Designing an antibody Fv against a Strongyloidea PAN domain protein

The starting design was an antibody Fv modelled against a mostly helical face of a PAN domain protein from Strongyloidea. All structures and effects on binding here were computed rather than measured, with each outcome reflecting how a structure prediction model judged the interface.

Target sequence: MGGEYSACIAPSYFVTASVPILQSYQFVSIFNQMHYVCGAGMQIYLDNEDCMSTTWGGETGDLLNACRYSFEQKSDKLPDNACFLANTFTSCFEQQFQQGCGLDARDTQFWGCEYARVEVFTRFPQCEVSCVLPYAGGIIG

Starting design: VH: EVQLVESGGGLVQPGGSLRLSCAASGFTFSDYDMHWVRQAPGKGLEWLGEIIPQIGEADYADSVKGRFTISADTSKNTAYLQMNSLRAEDTAVYYCARDTGEYPPRAFAYWGQGTLVTVSS VL: DIQMTQSPSSLSASVGDRVTITCRASQDINYQLAWYQQKPGKAPKLLIYSASKLQSGVPSRFSGSGSGTDFTLTISSLQPEDFATYYCQQYLDLSWTFGQGTKVEIK

This is the structural model for those sequences.
Amino acid sequence: MGGEYSACIAPSYFVTASVPILQSYQFVSIFNQMHYVCGAGMQIYLDNEDCMSTTWGGETGDLLNACRYSFEQKSDKLPDNACFLANTFTSCFEQQFQQGCGLDARDTQFWGCEYARVEVFTRFPQCEVSCVLPYAGGIIG
Amino acid sequence: EVQLVESGGGLVQPGGSLRLSCAASGFTFSDYDMHWVRQAPGKGLEWLGEIIPQIGEADYADSVKGRFTISADTSKNTAYLQMNSLRAEDTAVYYCARDTGEYPPRAFAYWGQGTLVTVSS
Amino acid sequence: DIQMTQSPSSLSASVGDRVTITCRASQDINYQLAWYQQKPGKAPKLLIYSASKLQSGVPSRFSGSGSGTDFTLTISSLQPEDFATYYCQQYLDLSWTFGQGTKVEIK
Repeated sequence: MGGEYSACIAPSYFVTASVPILQSYQFVSIFNQMHYVCGAGMQIYLDNEDCMSTTWGGETGDLLNACRYSFEQKSDKLPDNACFLANTFTSCFEQQFQQGCGLDARDTQFWGCEYARVEVFTRFPQCEVSCVLPYAGGIIG
Repeated sequence: EVQLVESGGGLVQPGGSLRLSCAASGFTFSDYDMHWVRQAPGKGLEWLGEIIPQIGEADYADSVKGRFTISADTSKNTAYLQMNSLRAEDTAVYYCARDTGEYPPRAFAYWGQGTLVTVSS
Repeated sequence: DIQMTQSPSSLSASVGDRVTITCRASQDINYQLAWYQQKPGKAPKLLIYSASKLQSGVPSRFSGSGSGTDFTLTISSLQPEDFATYYCQQYLDLSWTFGQGTKVEIK
């Protein structure tokens, strides 16, 4: 388990902070997000690797950072409304993967929402944020 | 069609109070943050504050915090700016504005025509 | 608060000239930068958002560039109706700060 980050995906695409060990929720959030990427979210990423990797860079990557910055700023100022703000944050990530992978790649939009939701859950576990599973994308049980 | 119409401006004495209204139409009011911006004669634009109508929470620029209150009535599609303890330097045209509607919220694509507030004896 | 500094504060130019206006942020704001045009007695009009994206209905002679801290608005061929004051604005943080403005006068 300890070496799966190096074997799963090169972390340079997903880790933006050098060493977050002094801020416990940010540190845990990065590990929980990598657990999603290397676990339940892995197949979606592999199936859409080119567009999803591109989404982290350039303009869409800057917008992902803006989504997080806006959420952090507003939730710090309005902590009693953090769950409302969290839904905006997860929708913001969903939209950036829609921009990066297209409207029809609904599994990437779900992935973006889930990736952000994991971050929300780490800091605000009381928030009931849900991401809509892509039914029209052919995911039938 | 998106429209924003400010009203309630006028002449007021220092120390007085005034309430401005921003009537909105052409969009789902509660889906967007509403902003107030002012412009003193011959000067630039100054952001004053915003409100998130869905939750009724407002934020303010330091220059007006404690004196100005922003509120919204979603049943009337109207935002309000309550200005108290007015000073001569509050003389300005007051605008309301709405963002572009993209995530995250961005630049102000829609503005009202403005309403003039003059604070003098 | 993020401070926005515009340069120049005013300029004079002739119809047909290429005009550039700069805006500097006190910290990295990525692409979260807008440009507005304001004519006397009128409300500001959004020209550019996300540093370089042209708002619907804005003539293509207007363009924006830059990212991070340094941004430029360019009017490729100045028209008589472009006499106005131009403002930049950051919308990265909750201060929503405007630059002080640049007045463009037609010779």

Binder residues carry H: or L: for the heavy or light chain, and target residues have no prefix. Numbering is sequential along each chain.

Heavy CDR2 covered F84 with H:I52, H:Q54 and H:I55. In heavy CDR3, H:P104 sat among L63, A66, C67 and C92, with H:Y103 alongside. Light CDR3 lay against Y69, Q73, K74 and K77, and L:Y31 met D62. Salt bridges joined H:D33 to K74, H:D59 to K77 and L:K53 to E59.

The first candidate, H:Y103T, scored level with the start. Tyrosine had rested against T88, C92 and Q95; threonine still reached the first two and hydrogen-bonded to Q95. The aromatic ring seemed dispensable, but the start remained the current lead.

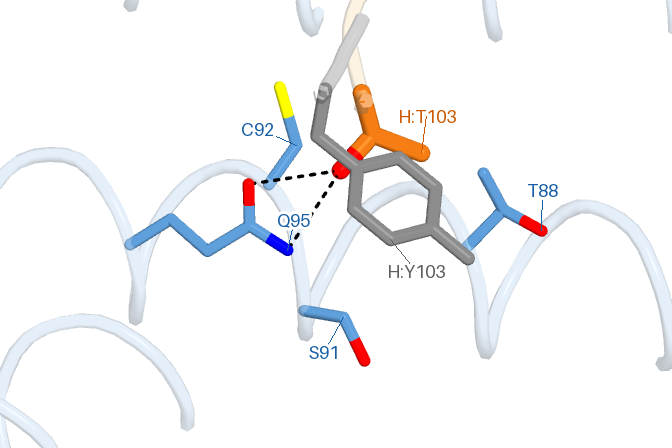
H:Y103T near T88, S91, C92 and Q95, with the old side chain gray, the new one orange and target residues blue. Each close-up shows one of several predicted models, with close polar atoms joined by dashes; a bond that most other predictions lack is treated as absent in the text.

L:L94T, in light CDR3, left predicted affinity about the same and was not kept. Leucine had spanned Q73, K74 and K77, whereas threonine touched K74 and hydrogen-bonded to K77. That bond may have offset the lost packing, which included H:R106 against L63.

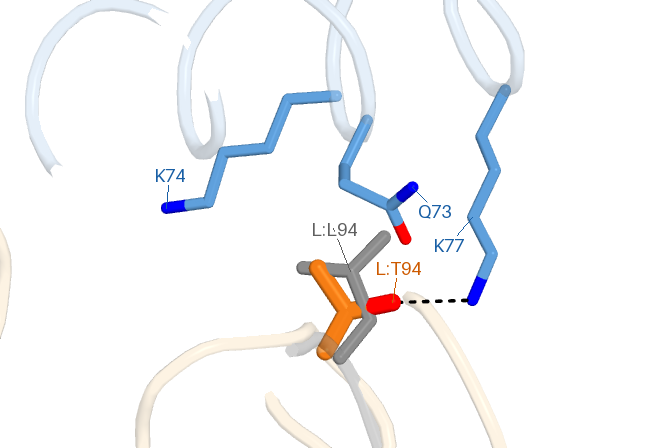
L:L94T beside Q73, K74 and K77.

With H:P104R, predicted affinity fell. Proline had occupied the largely nonpolar patch of L63, A66, C67 and C92, and the model could not reliably place the mutant. A long, charged side chain probably suited this patch poorly, and removing proline may have loosened the loop.

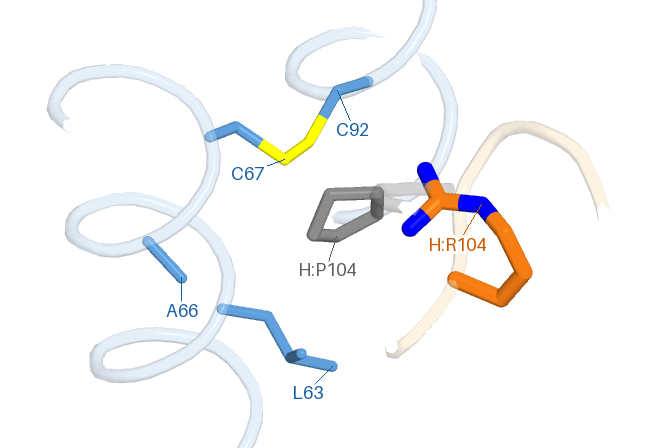
H:P104R with L63, A66, C67 and C92.

L:N30L, in light CDR1, improved the modelled interface. Asparagine had only grazed D62 and N65, but leucine settled against both and reached A66. L:L92 also gained A66, while H:R106 lost its packing against L63. A nonpolar side chain apparently covered this turn of helix better, and the candidate became the current lead.

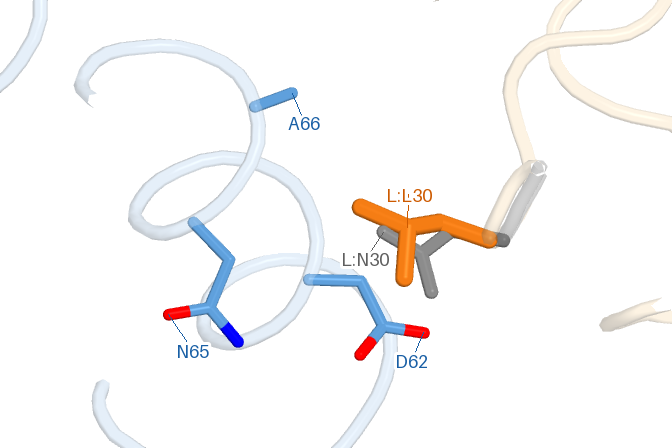
L:N30L beside D62, N65 and A66.

H:P104K + L:S50D + L:L92F scored far below the current lead. No dependable binding geometry emerged, so the cause was uncertain. Lysine put charge where proline had fitted, aspartate in light CDR2 might have repelled E59, which serine had brushed, and phenylalanine added bulk near A66 and Y69.

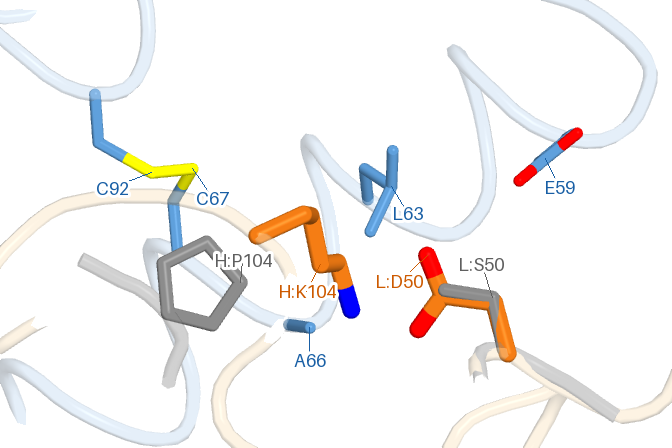
H:P104K and L:S50D, laid onto the earlier design's pose, with E59, L63, A66, C67 and C92.

H:D59S, in heavy CDR2, made little difference to predicted affinity and was set aside. Serine gave up the packing and salt bridge with K77, while H:Y103 gained a backbone hydrogen bond with Q96. Either that compensated, or the bridge contributed little, as is common when water competes for charged groups.

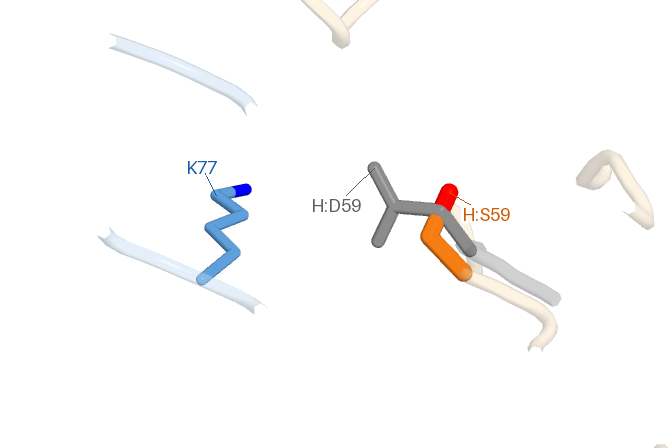
H:D59S next to K77.

L:L94W was about as likely to bind as the current lead, by the model, and was not adopted. Tryptophan kept K74 but traded Q73 and K77 for S70, hydrogen-bonding to its backbone. K74 switched salt-bridge partners from H:D33 to H:E50 and H:D59, and L:D93 left Y69. The gains and losses seemed to cancel.

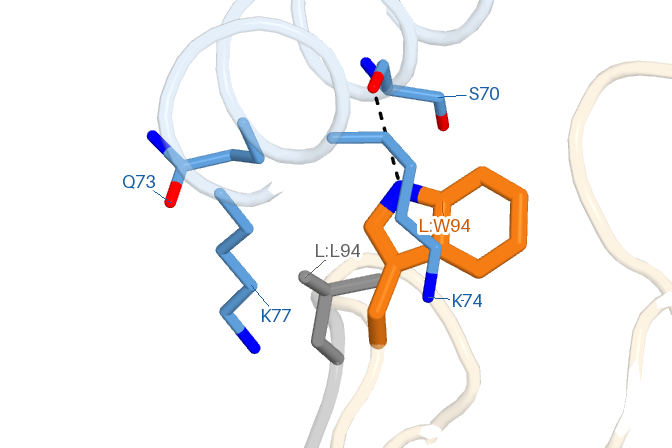
L:L94W among S70, Q73, K74 and K77.

L:L94T, now tried in the presence of L:N30L, again left predicted affinity essentially unchanged. Threonine met K74 and hydrogen-bonded to K77 as before, and L:D93 picked up Q73. The position appeared to accept quite different side chains, and leucine stayed.

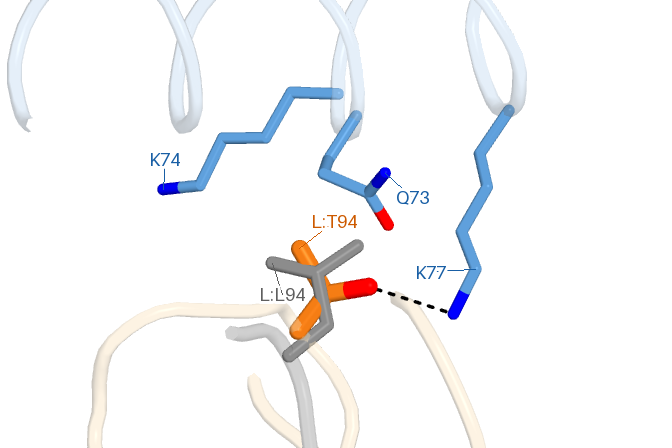
L:L94T with Q73, K74 and K77.

H:D33S, in heavy CDR1, scored on a par with the current lead and was not carried forward. Serine made no lasting contact, but H:E50 took over the salt bridge to K74. A spare acidic neighbor may explain why the aspartate could be removed so cheaply.

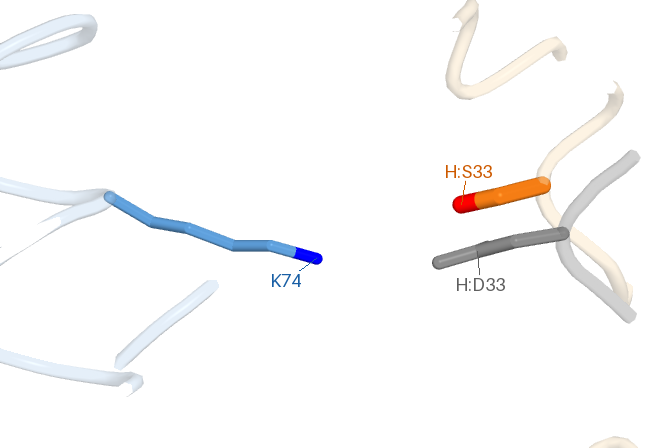
H:D33S next to K74.

For H:D59N + H:Y103K + H:P104R, predicted affinity was lower. Asparagine scarcely reached K77, lysine met S91 in place of tyrosine's S70, T88 and C92, and arginine only skimmed Q95, away from proline's A66, C67 and C92. Heavy CDR3 had lost much of its seat. This agreed with H:P104R alone, although the other mutations may have contributed.

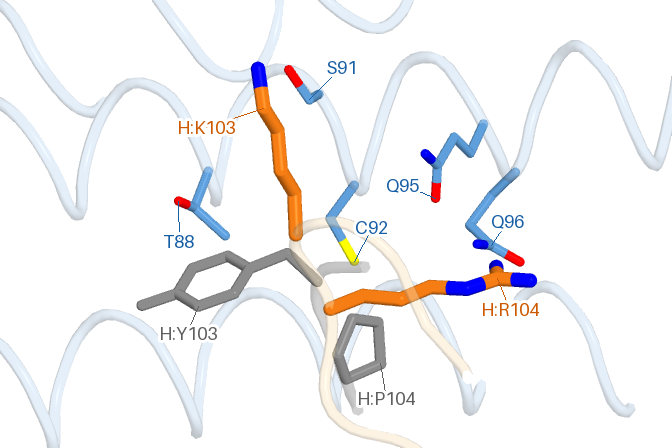
H:Y103K and H:P104R near T88, S91, C92, Q95 and Q96, with the old binder laid onto the new pose.

The modelled interface deteriorated sharply with H:I52K + H:I55M + H:E102Q. Both isoleucines had rested on F84, and H:I55 also on N81, whereas H:E102 in CDR3 had no stable partner. The mutant could not be positioned with confidence. Disturbing the hydrophobic cover of F84 was a plausible cause, but no single mutation could be blamed.

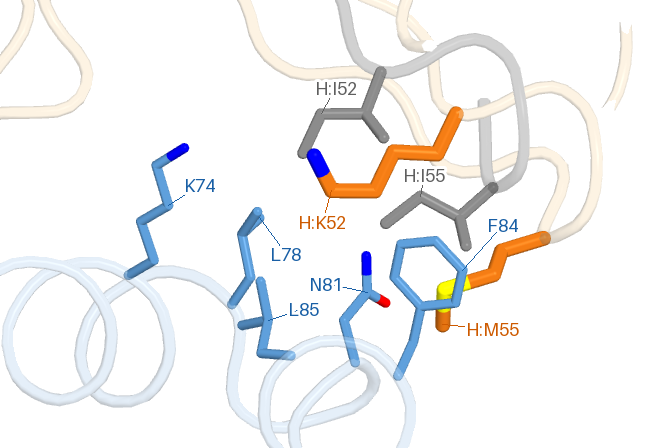
H:I55M and H:I52K with K74, L78, N81, F84 and L85.

H:I55W alone made predicted affinity much lower. Isoleucine had fitted against N81 and F84, and with tryptophan the model found no convincing arrangement. Since both side chains are hydrophobic, size or shape was the likelier problem.

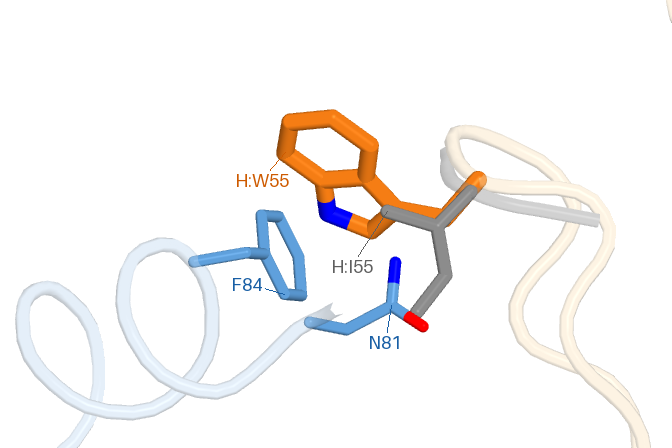
H:I55W, laid onto the earlier design's pose, beside N81 and F84.

With L:Y31R, in light CDR1, predicted affinity rose greatly. Tyrosine had simply leaned on D62. Arginine kept that contact, formed a salt bridge with D62, lay along E59 and hydrogen-bonded to the backbone of G58 in the adjoining loop. H:Y103 also gained a backbone hydrogen bond with Q96. A long, positive hydrogen-bond donor seemed well matched to this acidic patch, and L:Y31R joined L:N30L in the current lead.

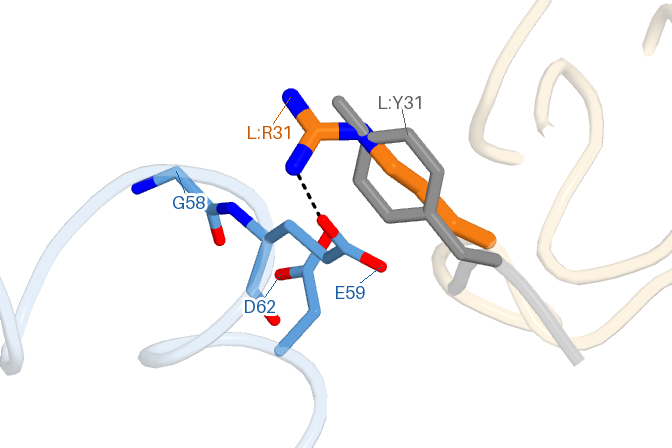
L:Y31R beside G58, E59 and D62.

H:Q54E, in heavy CDR2, scored about even with the current lead, which stayed in place. Glutamate lay against F84 as glutamine had, suggesting that their shared shape mattered more there than charge.

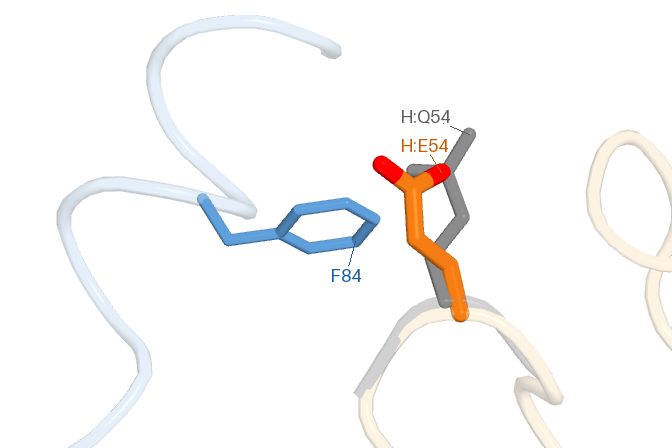
H:Q54E next to F84.

L:L92N, in light CDR3, was less likely to bind, by the model. Leucine had bridged A66 and Y69, while asparagine retained only Y69. In the heavy chain, H:Y103 lost its packing with Q95 and backbone bond with Q96, and H:P104 lost L63. The nonpolar leucine may therefore have helped seat both chains.

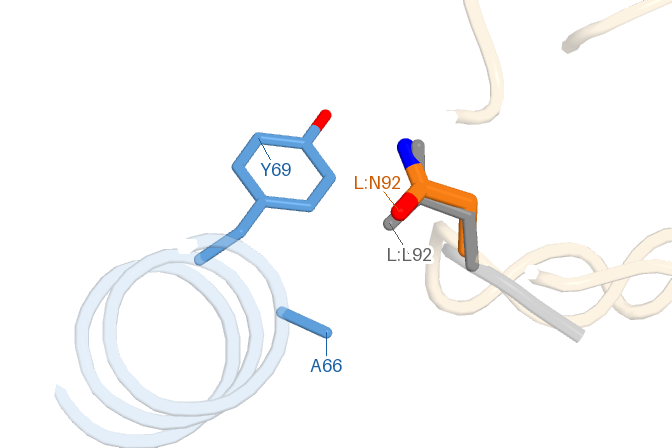
L:L92N beside A66 and Y69.

H:Q54E + H:Y103P + H:R106D scored above the current lead and replaced it. Glutamate stayed on F84. In heavy CDR3, proline kept C92 and Q95 but gave up T88, S91 and the backbone hydrogen bonds with Q95 and Q96. Aspartate had no persistent contact where arginine had grazed L63, and H:P105 newly met S70. The contacts alone did not explain the gain; a stiffer loop or altered charge might have. H:Q54E had been neutral alone, which pointed toward the CDR3 mutations without separating them.

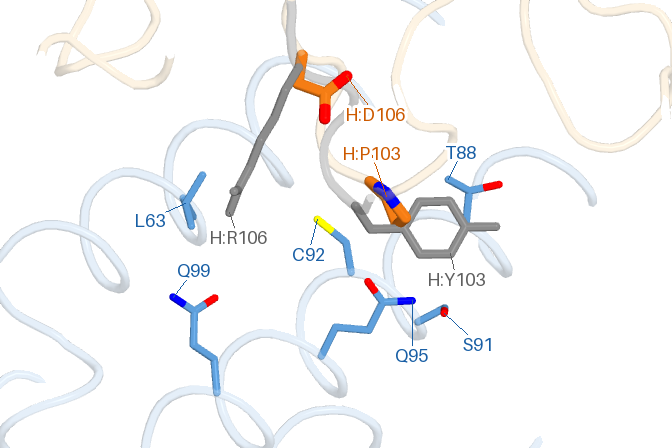
H:Y103P and H:R106D with L63, T88, S91, C92, Q95 and Q99.

The best design overall carried H:Q54E + H:Y103P + H:R106D + L:N30L + L:Y31R. Its predicted affinity was far higher than that of the start, and its interface was modelled with confidence.

Final design: VH: EVQLVESGGGLVQPGGSLRLSCAASGFTFSDYDMHWVRQAPGKGLEWLGEIIPEIGEADYADSVKGRFTISADTSKNTAYLQMNSLRAEDTAVYYCARDTGEPPPDAFAYWGQGTLVTVSS VL: DIQMTQSPSSLSASVGDRVTITCRASQDILRQLAWYQQKPGKAPKLLIYSASKLQSGVPSRFSGSGSGTDFTLTISSLQPEDFATYYCQQYLDLSWTFGQGTKVEIK

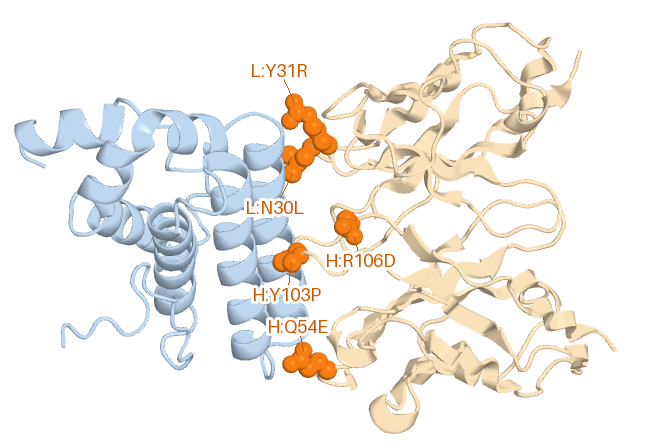
The whole final complex, with the target pale blue, the binder pale orange and side chains that differ from the start as orange spheres.

Against this target, the predictions favored arginine at L:31 facing G58, E59 and D62, and leucines at L:30 and L:92 along the helix around A66. They favored proline at H:104 in the nonpolar patch by C67 and C92, and isoleucines at H:52 and H:55 over F84, although H:52 was never changed alone. Proline at H:103 and aspartate at H:106 were supported only within their combination. H:33, H:54, H:59 and L:94 tolerated the single mutations tried, and neither starting salt bridge to K74 or K77 appeared essential on its own. The predictions argued against long, positive side chains at H:104, a bulky ring at H:55 or other disruption of the isoleucine pair, and a small polar residue at L:92.